Designing a minibinder against a molybdopterin synthase subunit

The target is the molybdopterin synthase sulfur carrier subunit from Burkholderiales.

Target sequence: MQVNLRFFASLREALGAQRQLELPEGATVAQARQTLIDLGDPYASVLAADRAVRAALNQQVCEGGAILSHGDELAFFPPVTGG

Starting binder sequence: DEFLKRAKKLLKRAKKASGSKRALIIIELLEELIEEYRKYGESNEKRRREIMDMFEFIAILFEGFERREEEERKRNQ

Predicted structure:
């Protein structure tokens, strides 16, 4: 399945504004983040598991356990005050 | 300042809808963003652009929230 990724603020500067990502059916937001990390830099360093990154699925703030569907919009953004 | 006017206006709208957990999240994000702008936005052009980009995203989140609340309100009335 394919999801539409968006990146905001410092993530946008590092990773670009948007891209698509192919994922197994039933993948979670956390699995999407790990798939990006597995592509290597700049994703691996920017999205590393120990970095504070927040997500929103289809315009709703979500946690890593949220399930993705084909055509979903998944946004990653940094914490507002941590930056 | 154009950003502060827009952000405060959206914050007032979100506070009027504060009976929902989603509205509370939006309120928290907006309050943090306004504070970040006051600390860094005027003195750091790159940070200001990041803050403005984040605001556009938060506005999108709130628009989605308003659409869902309107649908629930109609069903309850």

All structures and mutation effects described here come from computation, and none has been measured in an experiment.

Does mutating the binder's glutamate 36 to arginine enhance affinity, reduce it or leave it alone? It is predicted to reduce it. Glu36, on the second helix, only grazes the target's Val80 and Thr81, yet with arginine the binder can no longer be placed reliably. Such light contact does not explain the loss. The starting design remains the baseline, the best design so far, on which each variant is built and against which it is judged.

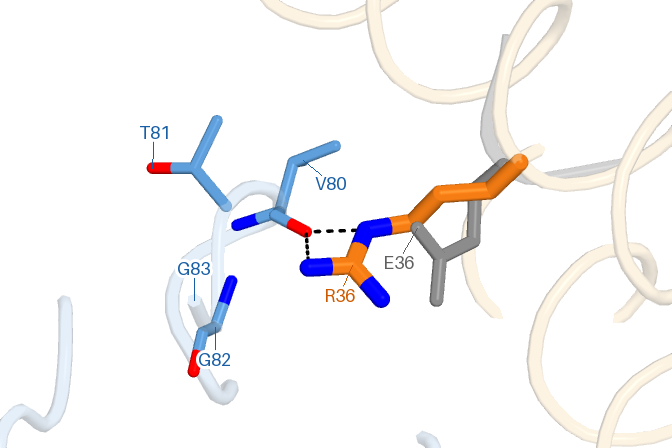
Glutamate 36 to arginine near target Val80 and Thr81, with the old side chain in gray, the new one in orange and target residues in blue. Dashes in these pictures mark polar contacts in a single prediction; the text counts only contacts that most of the models share.

Is glutamate 32 to methionine worth making? Probably not, as binding is predicted to fall. The binder's Glu32 rests against the target's Val80. Methionine might seem a natural partner for valine, but the variant has no dependable bound arrangement from which to read a cause. Glu32 stays.

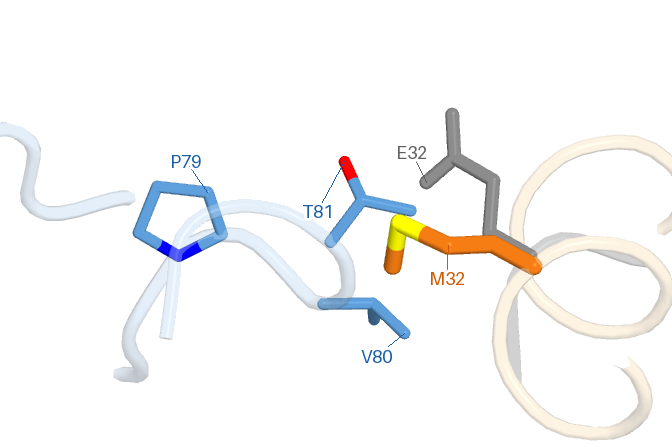
Glutamate 32 to methionine, overlaid on the earlier design's pose, near target Pro79, Val80 and Thr81.

Is the binder improved by lysine 46 to arginine together with phenylalanine 57 to leucine? It appears so, with a large predicted gain. On the third helix, Phe57 lies against the target's Phe8, Ala75 and Phe77, and the smaller Leu57 keeps both aromatic partners. Lys46 brushes the target's Glu13, while Arg46 has no lasting contact here. Nearby, the binder's Arg49 gains a salt bridge to Glu13, and its Glu50 no longer sits close to that like charge. Better fit and better charge pairing may both help, though their shares cannot be separated. Both mutations enter the baseline.

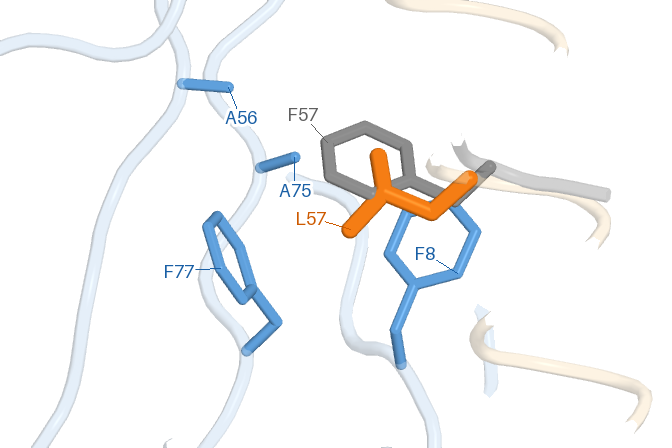
Phenylalanine 57 to leucine among target Phe8, Ala56, Ala75 and Phe77.

Would you class isoleucine 60 to glutamate as affinity-enhancing, affinity-reducing or neutral? The prediction is affinity-enhancing. The binder's Ile60 leans on the target's Gln59, whereas Glu60 forms a salt bridge with the target's Arg6. It also approaches the target's negatively charged Glu73, but the attraction seems to outweigh the repulsion. Glu60 is carried forward.

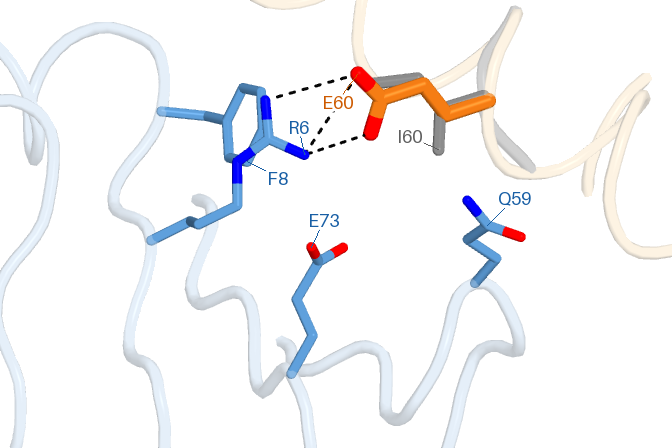
Isoleucine 60 to glutamate with target Arg6, Phe8, Gln59 and Glu73.

Would it pay to change leucine 61 to valine and arginine 67 to tyrosine? Probably not, since predicted binding drops sharply. In the baseline, Leu61 sits against the target's Gln59 and Gln60, and Arg67 hydrogen bonds to Gln59. The variant yields no trustworthy complex. Disturbing both holds on this target loop may be the cause, but neither mutation can be blamed alone. Both are dropped.

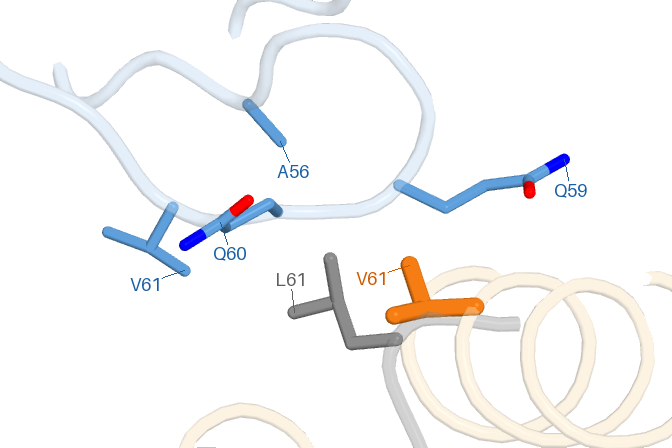
Leucine 61 to valine beside target Gln59, Gln60 and Val61.

Does arginine 47 to glutamine improve the binder? It appears not, and modelled binding is much worse. Arg47 donates a hydrogen bond to the backbone of the target's Val80, while Gln47 makes no persistent contact. Glutamine can also donate hydrogen bonds, so arginine's reach or charge probably matters. Arg47 is kept.

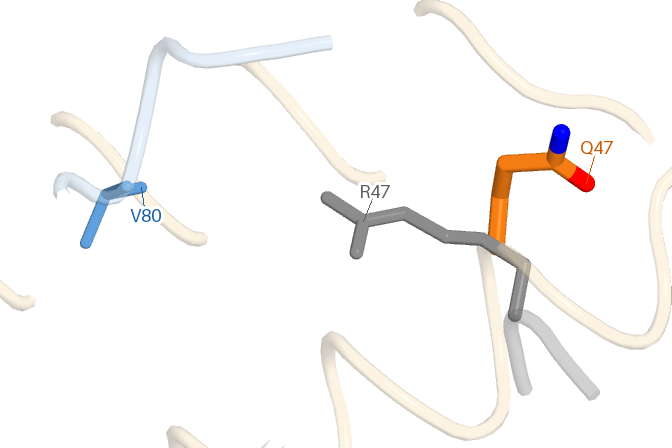
Arginine 47 to glutamine near target Val80.

Does leucine 61 to methionine raise affinity, lower it or make no difference? It is expected to lower it. Leu61 contacts the target's Gln59 and Gln60, and Met61 trades Gln60 for the target's Val61 and Phe77. The binder's Met54 also picks up the target's Pro78, but its Arg67 loses the hydrogen bond to Gln59. The added packing may not repay that loss, and the baseline keeps leucine.

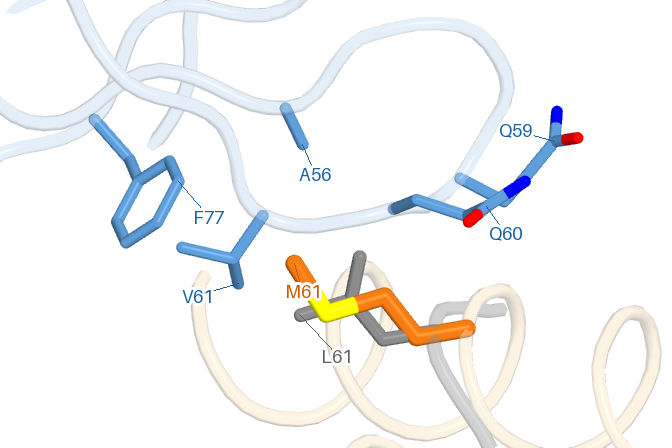
Leucine 61 to methionine with target Gln59, Gln60, Val61 and Phe77.

Is it worth pairing arginine 47 to alanine with arginine 49 to methionine? Probably not, as a large fall in binding is predicted. Arg47's hydrogen bond to the target's Val80 backbone and Arg49's salt bridge to the target's Glu13 both vanish, and neither replacement finds a steady partner. The binder's Asp53 also loses touch with the target's Phe8. Losing Arg47 is costly even alone, so the part played by position 49 is uncertain. The baseline stands.

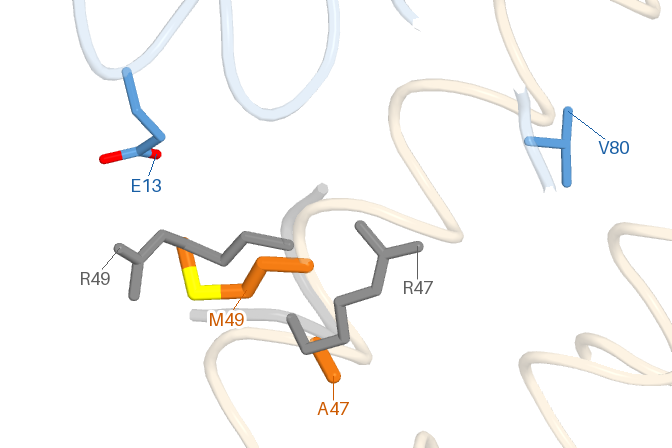
Arginine 47 to alanine and arginine 49 to methionine, with target Glu13 and Val80.

Is the binder better with leucine 29 to valine and arginine 49 to glutamate? Apparently not, since computed binding worsens greatly. Leu29 skims the target's Arg54 and Val80, and Val29 skims only Val80. Glu49 cannot keep the salt bridge to the target's Glu13, and the binder's Asp53 again parts from the target's Phe8. Charge reversal is a plausible cause, though it is not tested separately. Neither mutation is kept.

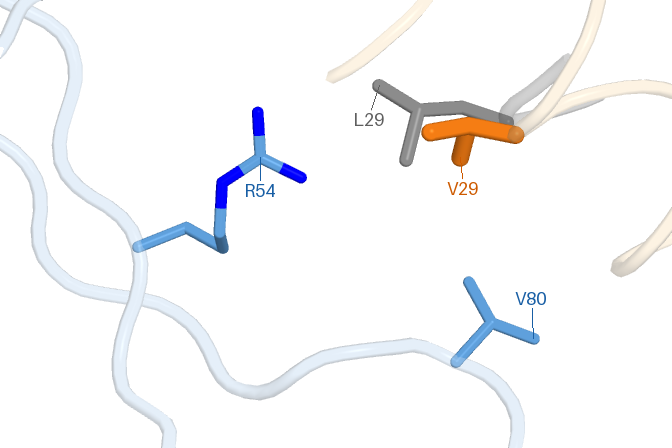
Leucine 29 to valine near target Arg54 and Val80.

Is arginine 47 to phenylalanine affinity-enhancing, affinity-reducing or neutral? It is predicted to be strongly affinity-reducing. The ring cannot hydrogen bond to the backbone of the target's Val80 and finds no stable contact of its own. The binder's Glu36 settles against the target's Thr81, evidently without compensating. Bulk seems no substitute for arginine's long polar reach, so Arg47 remains.

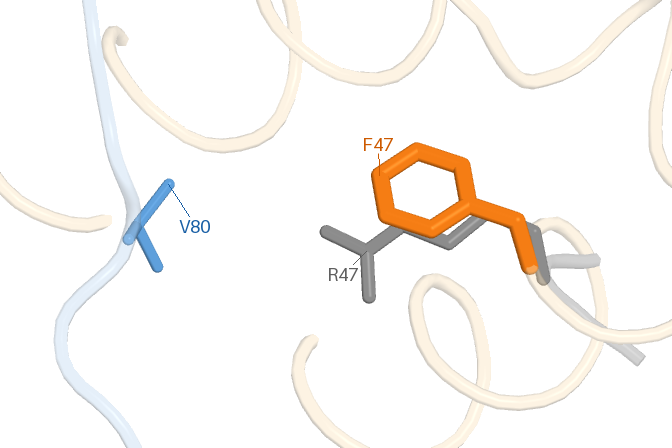
Arginine 47 to phenylalanine near target Val80.

Is it worthwhile to combine arginine 22 to aspartate, glutamate 50 to glutamine and methionine 54 to lysine? Probably not, because binding is predicted to fall steeply. In the baseline, Arg22 meets the target's Gln60, Glu50 its Ala9 and Ser10, and Met54 its Ala9 and Phe77. The variant's position on the target is uncertain. Pressing a charged lysine onto a nonpolar patch is a likely problem, but this variant alone cannot single it out. The set is discarded.

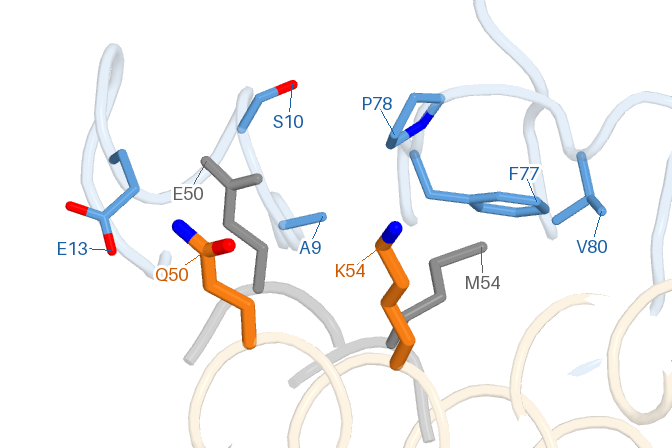
Methionine 54 to lysine and glutamate 50 to glutamine, near target Ala9, Ser10, Glu13 and Phe77.

Do aspartate 53 to tyrosine and methionine 54 to phenylalanine improve the binder? It appears not, with predicted binding far weaker. Asp53 touches the target's Phe8, hydrogen bonds to its Ala9 backbone and forms a salt bridge with its Arg12, while Met54 covers its Ala9 and Phe77. With both rings present, no convincing complex emerges. The lost charge, crowding or both could be responsible, and the baseline is unchanged.

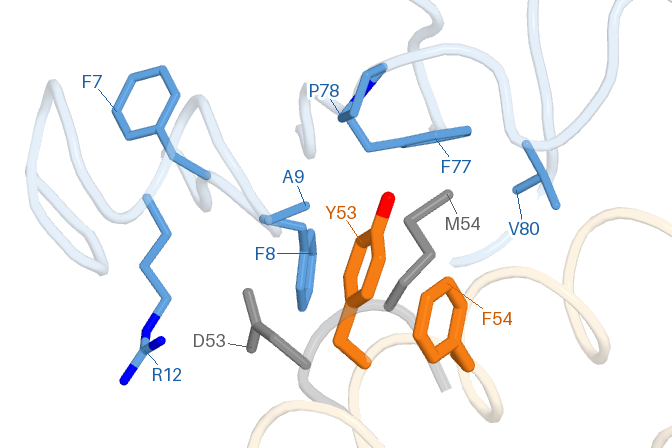
Aspartate 53 to tyrosine and methionine 54 to phenylalanine, with target Phe8, Ala9, Arg12 and Phe77.

Does glutamate 36 to valine strengthen binding, weaken it or leave it as it is? It is predicted to weaken it greatly. Val36 rests on the target's Val80, where Glu36 only grazes Val80 and Thr81, so the contacts do not account for the result. As arginine also fares poorly here, the negative charge may matter. Glu36 stays.

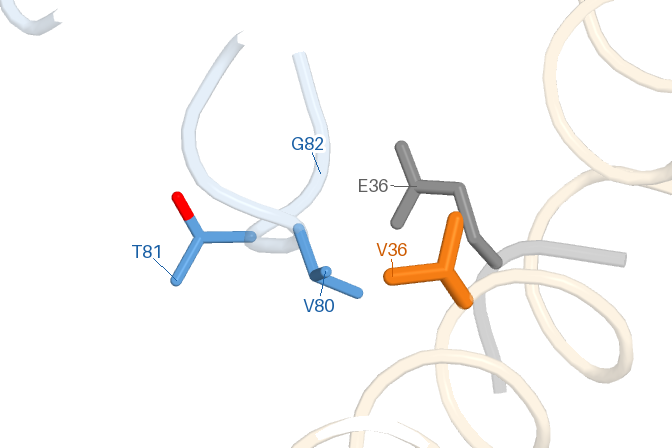
Glutamate 36 to valine beside target Val80, Thr81 and Gly82.

Is arginine 46 to histidine worth making? Not for binding, where little change is expected. Arg46 is at most lightly in touch with the target's Glu13, while His46 lies against it and forms a hydrogen bond. However, the binder's Glu50 now comes close to Glu13, and their repulsion may cancel the benefit. The baseline retains Arg46.

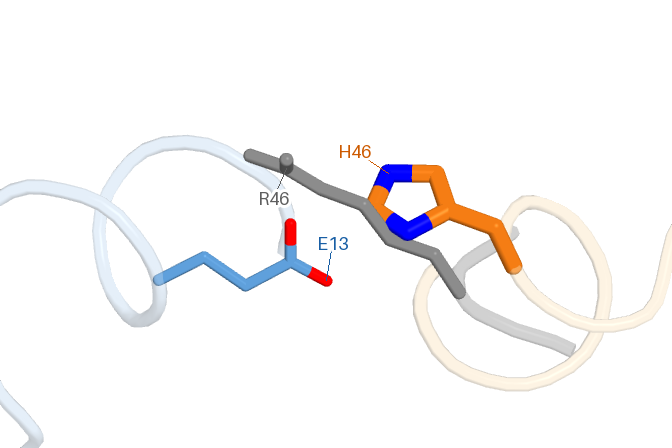
Arginine 46 to histidine beside target Glu13.

Is the binder improved by glutamate 50 to glutamine alone? It appears so, as predicted binding rises. Glu50 lies against the target's Ala9 and Ser10. Gln50 keeps Ala9 and exchanges Ser10 for the target's Glu13, to which it hydrogen bonds. A neutral amide of similar size probably suits this acidic neighbor better than another acid does. Gln50 joins the baseline, which suggests that the trouble in the earlier triple mutation lies elsewhere.

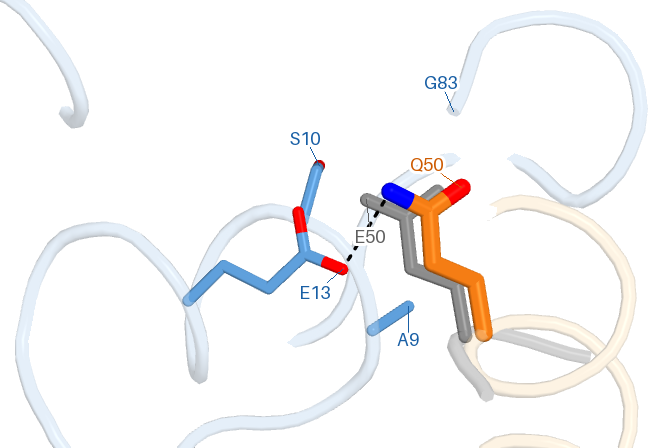
Glutamate 50 to glutamine with target Ala9, Ser10 and Glu13.

Taken together, are alanine 17 to histidine, arginine 48 to tyrosine and isoleucine 58 to phenylalanine affinity-enhancing, affinity-reducing or neutral? They are computed to be affinity-enhancing. Binder positions 17 and 48 make no sustained target contact before or after. Ile58 makes none either, but Phe58 reaches the target's Phe77 and Val80, and the binder's Met54 gains contact with the target's Pro78 and Val80. Fuller coverage of this hydrophobic patch is the likeliest explanation, although Phe58 is not tested alone. All three are carried forward.

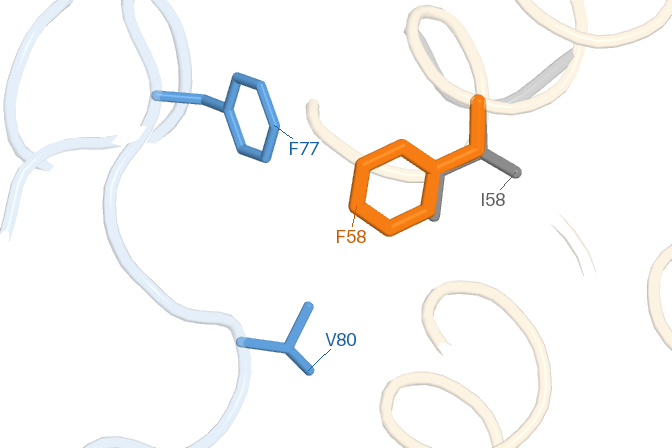
Isoleucine 58 to phenylalanine beside target Phe77 and Val80.

Would arginine 22 to aspartate with methionine 54 to leucine be worth it? Probably, yes, since a gain in binding is predicted. Arg22 rests against the target's Gln60, and Asp22 hydrogen bonds to it. Met54 contacts the target's Ala9, Pro78 and Val80, while Leu54 contacts Ala9, Phe77 and Val80. The binder's Arg68 loses a hydrogen bond to the target's Asn58 backbone. Either mutation could supply the gain, and both enter the baseline. With Asp22 and Gln50 now accommodated, Lys54 looks the likely culprit in the earlier variant that shares them.

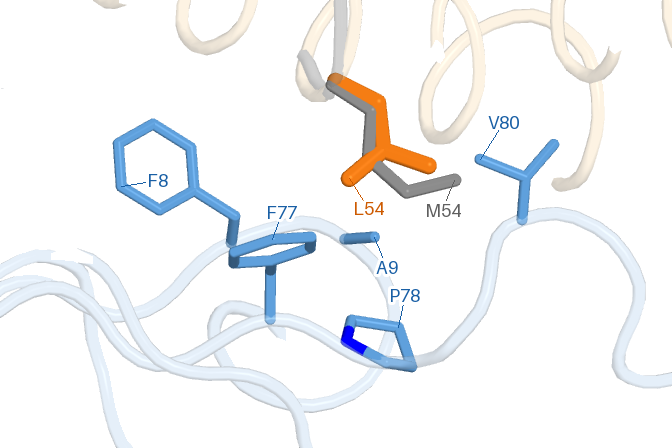
Methionine 54 to leucine among target Ala9, Phe77, Pro78 and Val80.

Does the binder benefit from glutamate 36 to aspartate, leucine 54 to aspartate and leucine 57 to isoleucine? It appears not, and modelled binding is far poorer. Glu36 lightly meets the target's Val80 and Thr81, while the two leucines cover its Phe8, Ala9, Phe77 and Val80. The variant cannot be placed with confidence. A charge at position 54 is again suspect, though the other mutations may contribute. None is adopted.

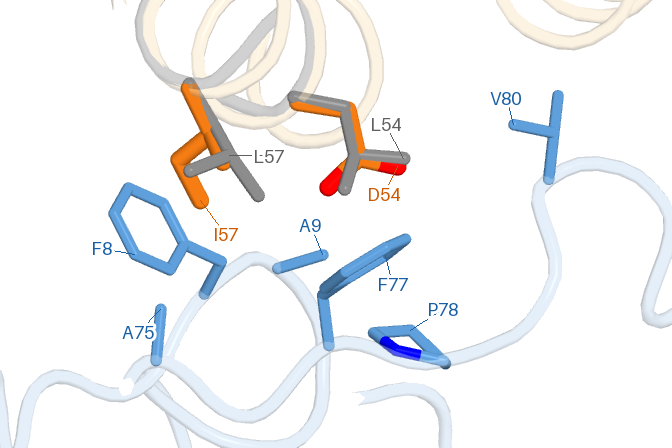
Leucine 54 to aspartate and leucine 57 to isoleucine, overlaid on the earlier design's pose, near target Phe8, Ala9, Phe77 and Val80.

Does leucine 33 to glutamate enhance affinity, reduce it or have no effect? A large reduction is predicted. Both side chains contact the target's Val80, and the binder's Glu32 even gains contact with the target's Thr81. A carboxylate held against valine probably gives up water without receiving a polar partner, so a contact can survive while becoming unfavorable. Leu33 stays.

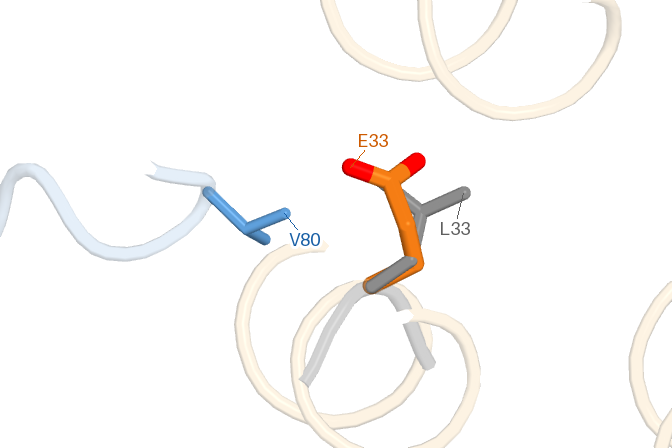
Leucine 33 to glutamate beside target Val80.

The best design overall carries His17, Asp22, Arg46, Tyr48, Gln50, Leu54, Leu57, Phe58 and Glu60. It is predicted to bind far better than the starting design, and its interface is modelled with confidence.

Final binder sequence: DEFLKRAKKLLKRAKKHSGSKDALIIIELLEELIEEYRKYGESNERRYRQIMDLFELFAELFEGFERREEEERKRNQ

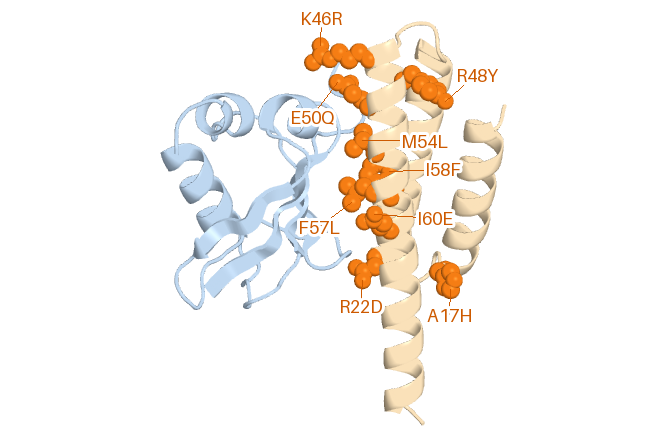
The whole final complex, with the target in pale blue, the binder in pale orange and side chains that differ from the start as orange spheres.

For this target, the predictions favor a hydrophobic center bordered by well-matched polar groups. The binder's Leu54, Leu57 and Phe58 cover the target's Phe8, Ala9, Phe77 and Val80, with Leu33 meeting Val80 from the binder's second helix. Around them, the favored design has arginine at 47 for the target's Val80 backbone, aspartate at 53 for its Arg12 and Ala9 backbone, and glutamate at 60 for its Arg6. Neutral Gln50 and positive Arg46 face the target's Glu13, with Arg46 forming a salt bridge in the final complex. The binder's Asp22, Leu61, Arg67 and Arg68 hold the target's Gln59 and Gln60.

The predictions argue against a charge at binder position 54, an acid at 33 and the loss of Arg47. They also favor keeping Glu32, Glu36 and Leu61 over the replacements tried and, less certainly, keeping Arg49 and Asp53, which are changed only alongside other residues. Avoid judging a mutation by added contact alone, since predicted binding can fall even when a side chain touches more of the target.